# Minibinder design against a syntaxin 6/10/61 N-terminal domain

The target was a syntaxin 6/10/61 N-terminal domain-containing protein from Amniota, possibly just one domain of the full protein. The binding site lay along its helices, where hydrophobic side chains mixed with polar and charged ones.

Target sequence: MEGVGISGSLVNLEDHVQKAVNTAQGLFQRWTELLQDPSIATREEIDWTTNELRNNLRSIEWDLEDLDETINILLSLSLQSSH

The starting design was a 94-residue minibinder with three helices.

Starting sequence: MSDDEDDEDEAEELEERRRDFVAAIRAAFLGFLRVMARLLREAEDDPDSVEEAKEAFEERVDKFERLLSLLRRIARNPDDWEEIFEEFLEILED

Predicted complex (target, then binder):
């Protein structure tokens, strides 16, 4: 209840984006393995992995939309304090 | 001129610099996403480029993670945002 202020919201957003980046790294590694080894690759699996990568990048994009608001609020409070 | 007008000018200037920083953050992270989407397309279209795409992806992720770490610094020390903005720009120039 009390653990989430504006600073906490920015940290949580950063944590969420970092996790999405870690997921993208794993997906990208799997995806490149599929592209380089025809013996294990089916078009269905390549397409599925490609779509998962795109979905993951879209998730990051959506997180970044919240970033603008969070940073604007946080910096507005800092400017009020210094003024 | 009054003290009230000076306060409004100072606040407006700070607000403009703040918006510049937020815009720069947004542009950098959207730029990362666009590069990633391009790497996906290029590697999908040309299997011979996959190793180069892996190297470019890892380099972009490293840069992106450096930029992400600055967000945590903003959260902890928002009064330092102008210094953090300078570091942000230096990372982008790499």

All structures and binding effects described here were computed, and none were measured. Each design was made from, and compared with, the best sequence so far, called the parent sequence. Residues belong to the binder unless marked as the target's.

## L68F

L68F was expected to weaken the complex greatly. In helix 2, L68 had packed against target V17. The phenylalanine kept that contact and reached target E14, while L40 lost target F28. The rigid ring may have fitted poorly between the helices.

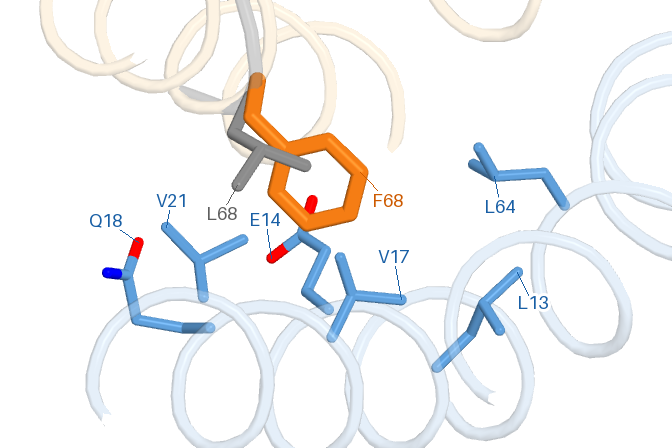
L68F near target E14, V17 and Q18, with the old side chain in gray, the new one in orange and target residues in blue. Each close-up shows one of several predicted models, with close polar atoms joined by dashes; the text goes by what most predictions agree on, which may be fewer bonds.

## I74H

The predicted effect of I74H was much weaker binding. I74, late in helix 2, had rested on target L10, and the variant could not be placed reliably on the target. A polar imidazole was probably a poor partner for that leucine.

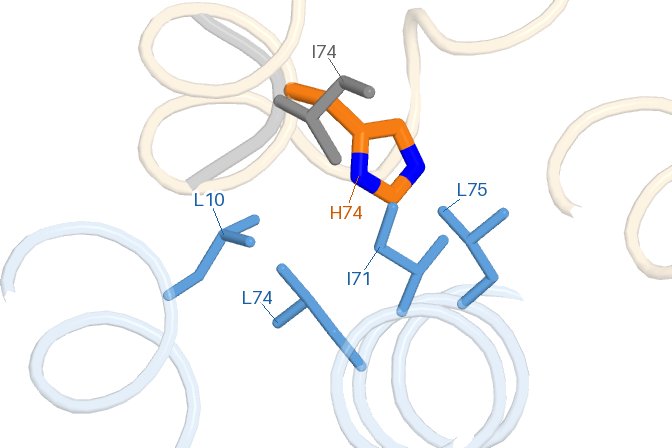
I74H, laid onto the parent's pose, with target L10, I71, L74 and L75.

## E15M and I25V

For E15M with I25V, predicted binding was about unchanged, so the parent sequence stayed. In helix 1, E15 had only grazed target L79, and methionine made no lasting contact. V25 packed against target L67 and I71 as isoleucine had, suggesting that a slightly smaller branched side chain sufficed.

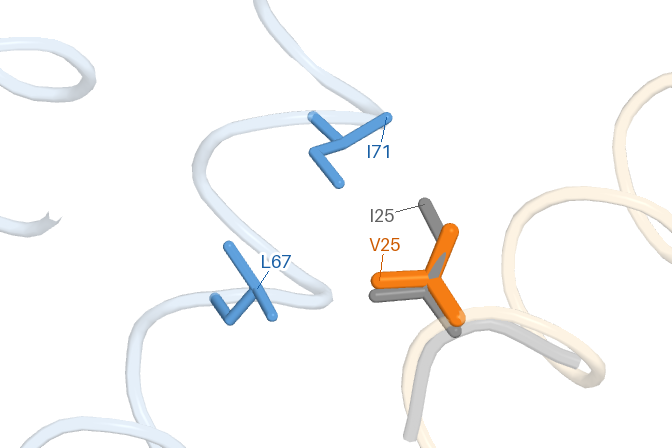
I25V with target L67 and I71.

## M36N

Against the parent sequence, M36N lost heavily on predicted affinity. M36 in helix 1 had packed on target L57, which the shorter, polar asparagine hardly reached. F57 gained target A24, but R18, F21 and L40 lost packing elsewhere. Methionine's nonpolar reach may have helped seat the helix.

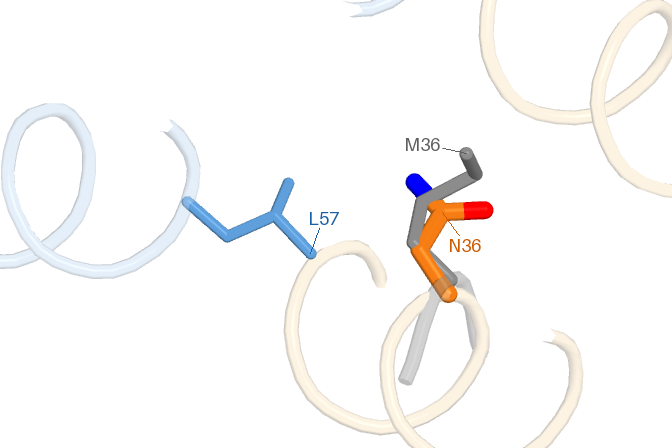
M36N with target L57.

## L33H and L68S

L33H with L68S was expected to weaken the complex severely. L33 in helix 1 had packed against target L57, I60 and E61, and L68 against target V17. No dependable pose emerged for the variant. Both substitutions put polar groups at hydrophobic contacts, and either could have been responsible.

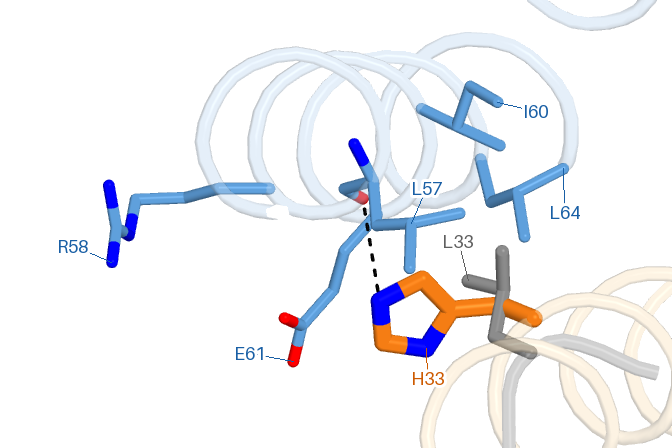
L33H with target L57, R58, I60, E61 and L64.

## R41E

The predicted effect of R41E was stronger binding, and this design became the parent sequence. R41 in helix 1 had made no stable target contact, and glutamate just brushed target R54. Reversing the charge near that arginine plausibly made the electrostatics more favorable, although no salt bridge appeared.

Packing also shifted. K54, F64 and L71 gained target F28, I60 and L10, respectively, while L33 and M36 loosened from target L57 and R18 left target L79.

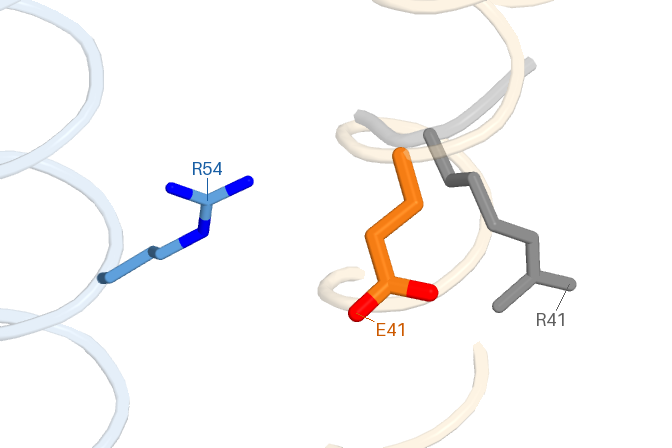
R41E with target R54.

## P78I and W81F

With P78I and W81F, binding was predicted to fall far below that of the parent sequence. In the loop after helix 2, P78 had packed on target L74 and S78; isoleucine contacted target L75 and S78. In helix 3, F81 retained tryptophan's contact with target L75. L33 gained target L64, but the packing that had arrived with R41E disappeared. Loss of proline's rigidity or of the larger ring could have contributed.

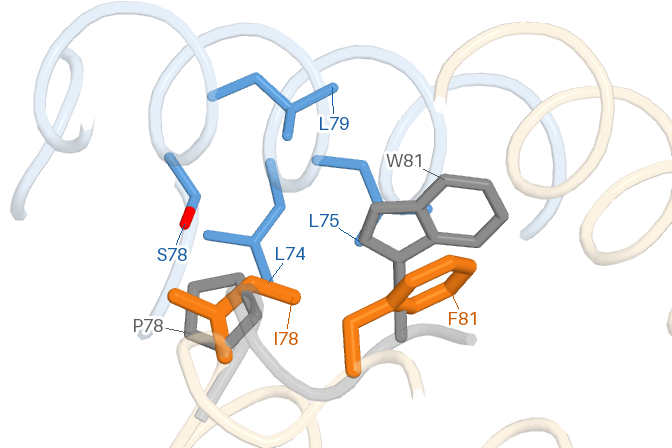
P78I and W81F with target L74, L75, S78 and L79.

## F29W and M36Q

The F29W and M36Q design lost to the parent sequence by a wide margin in predicted affinity. In helix 1, F29 had packed on target L64 and L67, while M36 now lay only lightly against target L57. The variant had no convincing pose. Tryptophan may have crowded the leucines, or an amide at 36 may again have been unsuitable.

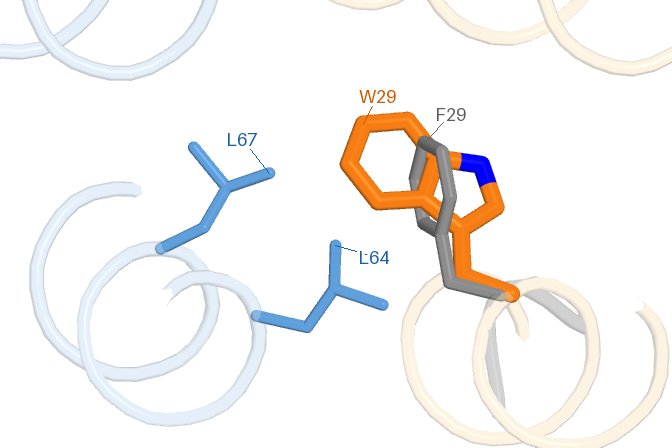
F29W with target L64 and L67.

## A37E and F57W

A37E with F57W was expected to strengthen the complex, and both were carried into the new parent sequence. F57 in helix 2 had packed on target F28. Tryptophan extended this to target A24 and L53 and hydrogen-bonded to target Q25, as suits a broad ring bearing an NH donor.

In helix 1, A37 had skimmed target L57, whereas glutamate sat near the like charge of target E61. The contacts pointed to W57 as the source of the gain, but neither substitution was tested alone.

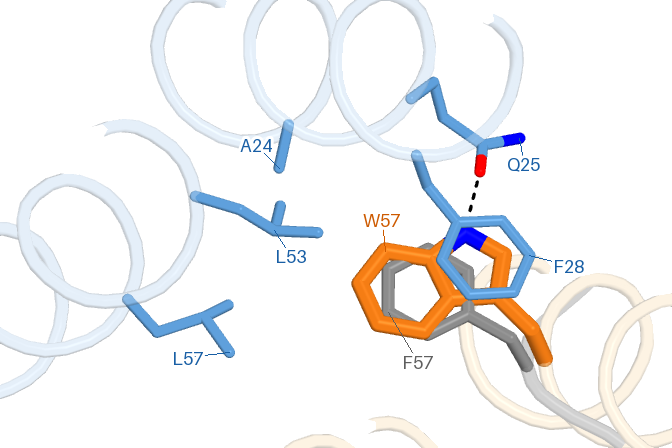
F57W with target A24, Q25, F28, L53 and L57.

## V61Y and L68H

The computed effect of V61Y with L68H, both in helix 2, was far weaker binding. Y61 kept valine's packing on target Q25, added target V21 and hydrogen-bonded to target N22. L68 had by now packed on target E14, V17 and Q18; histidine hydrogen-bonded to target E14 and Q18 but lost target V17. E65 and A75 also lost packing. The new hydrogen bonds apparently did not compensate.

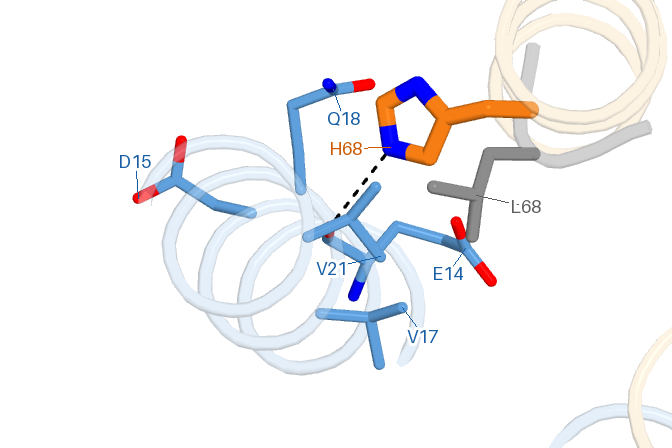
L68H with target E14, D15, V17, Q18 and V21.

## K54E and L68H

For K54E with L68H, predicted binding was greatly reduced. In helix 2, E54 retained lysine's packing on target F28 and T32 and added a hydrogen bond to the threonine. H68 again gave up target V17 while forming polar contacts. Elsewhere, F29 lost target L67 and E51 lost its hydrogen bond to target Q36. The effect of K54E could not be separated out.

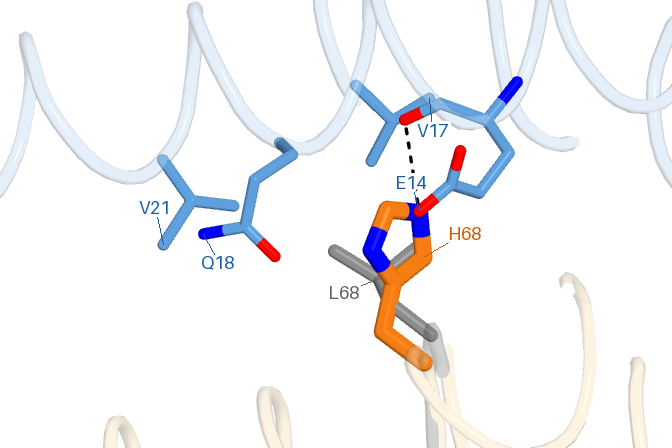
L68H with target E14, V17, Q18 and V21.

## W57Q and L68D

Against the parent sequence, W57Q with L68D was far behind on predicted affinity. Of tryptophan's contacts, glutamine kept only target F28. D68 lost leucine's packing on target V17 and Q18 and brought a negative charge next to target E14. Reduced hydrophobic coverage and charge repulsion were both plausible causes.

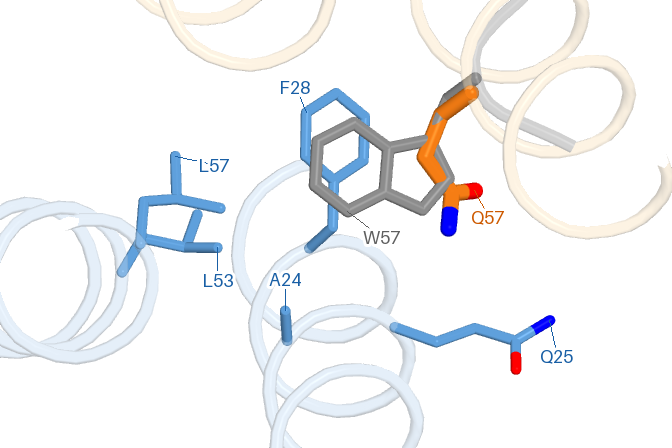
W57Q with target A24, Q25, F28, L53 and L57.

## E15L

E15L was expected to leave the complex essentially unchanged and was not kept. Neither glutamate nor leucine held a steady target contact. As with methionine earlier, the hydrophobic side chain seemed to have nothing to pack against.

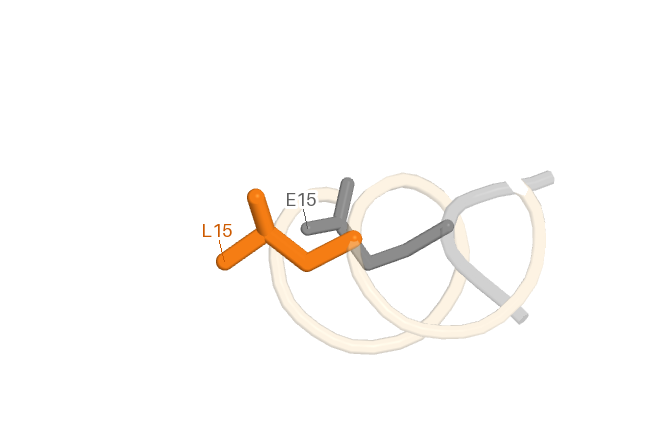
E15L, with no target residue close enough to be drawn.

## L68H

The predicted effect of L68H alone was much weaker binding. Histidine kept leucine's packing partners, target E14, V17 and Q18, and hydrogen-bonded to the backbone of target E14. However, F29 lost target L67, and E65 lost packing on target Q18 and V21.

This substitution could therefore account for the earlier losses alongside V61Y and K54E. Since nonpolar phenylalanine also fared poorly, leucine's shape probably mattered as well as its hydrophobicity.

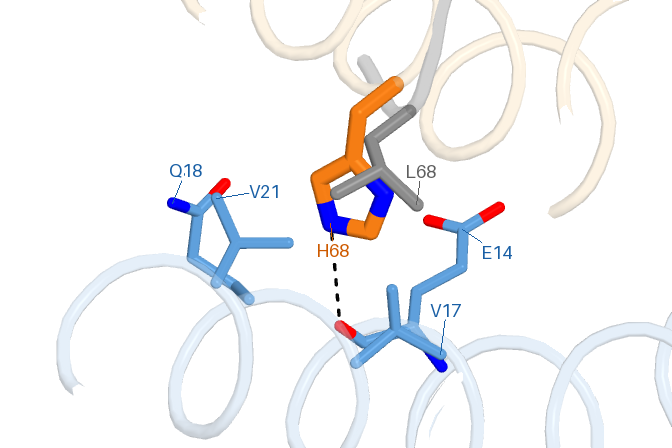
L68H with target E14, V17, Q18 and V21.

## E65A and L89E

With E65A and L89E, predicted binding fell below that of the parent sequence. E65 in helix 2 had hydrogen-bonded to target Q18 and packed on it and on target V21, whereas alanine scarcely reached the glutamine. L30 also lost target E61. Position 89 in helix 3 had no steady target contact either way. E65A was the more obvious cause, though L89E might have affected the binder's fold.

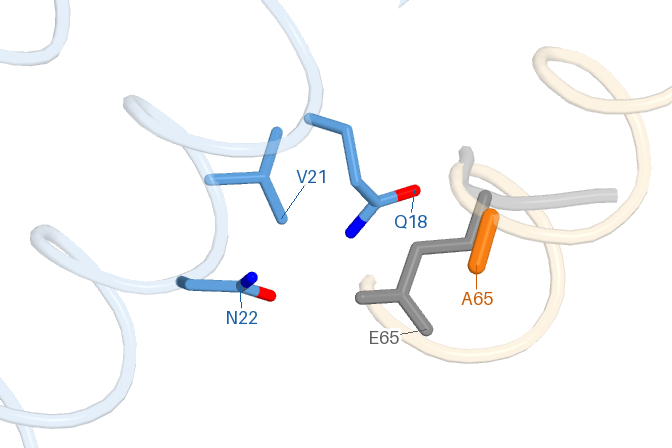
E65A with target Q18, V21 and N22.

## K54M

K54M roughly tied with the parent sequence on predicted affinity and was not adopted. Methionine packed on target F28 and T32 as lysine had, and V22 gained target I71. Lysine's aliphatic stem, rather than its charge, appeared to supply the contact.

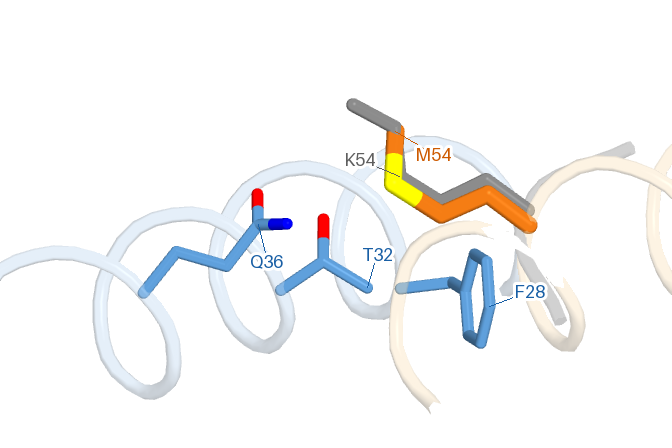
K54M with target F28, T32 and Q36.

## V50I

V50I was expected to make little difference to the complex, so the parent sequence stayed. Early in helix 2, both side chains packed on target T32, L35 and Q36. K54 gained a hydrogen bond to target Q36, with no evident benefit.

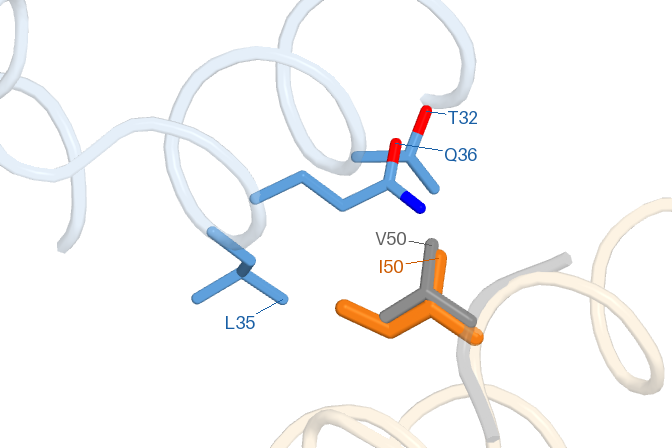
V50I with target T32, L35 and Q36.

## Final design

The best design carried A37E, R41E and F57W. It was predicted to bind far better than the starting design, with a confidently modelled interface.

Final sequence: MSDDEDDEDEAEELEERRRDFVAAIRAAFLGFLRVMERLLEEAEDDPDSVEEAKEAWEERVDKFERLLSLLRRIARNPDDWEEIFEEFLEILED

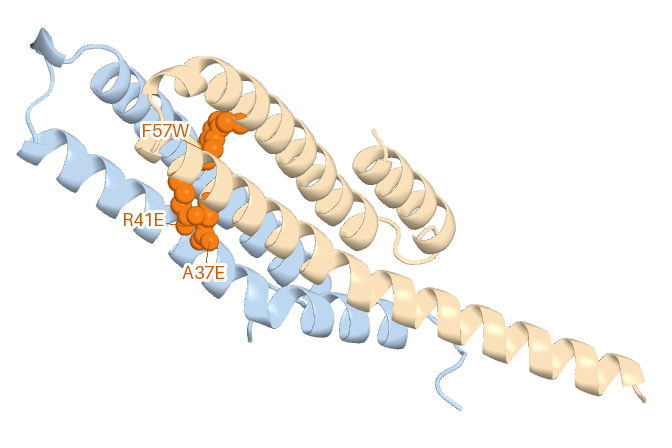
The final complex, with the target in pale blue, the binder in pale orange and side chains that differ from the start as orange spheres.

## What the target wants from a binder

The predictions favored hydrophobic packing along binder helices 1 and 2. The clearest preferences were leucine at 68 against target V17, isoleucine at 74 against target L10, and methionine over asparagine at 36 against target L57. Tryptophan appeared to suit 57, beside target F28 and Q25, although it arrived together with A37E. F29, L33, P78 and W81 also looked worth keeping, on evidence from paired substitutions only.

Among polar positions, the predictions favored glutamate over arginine at 41, near target R54, and probably glutamate at 65 for target Q18. The modelled interface also retained salt bridges from E44 to target R54 and from R72 to target E14 and D15. Positions 15, 25, 50 and 54 tolerated the hydrophobic replacements tried, without gain.

The predictions argued against polar side chains at 36, 68 and 74, rings at 68, and giving up a well-fitting hydrophobic side chain for extra hydrogen bonds.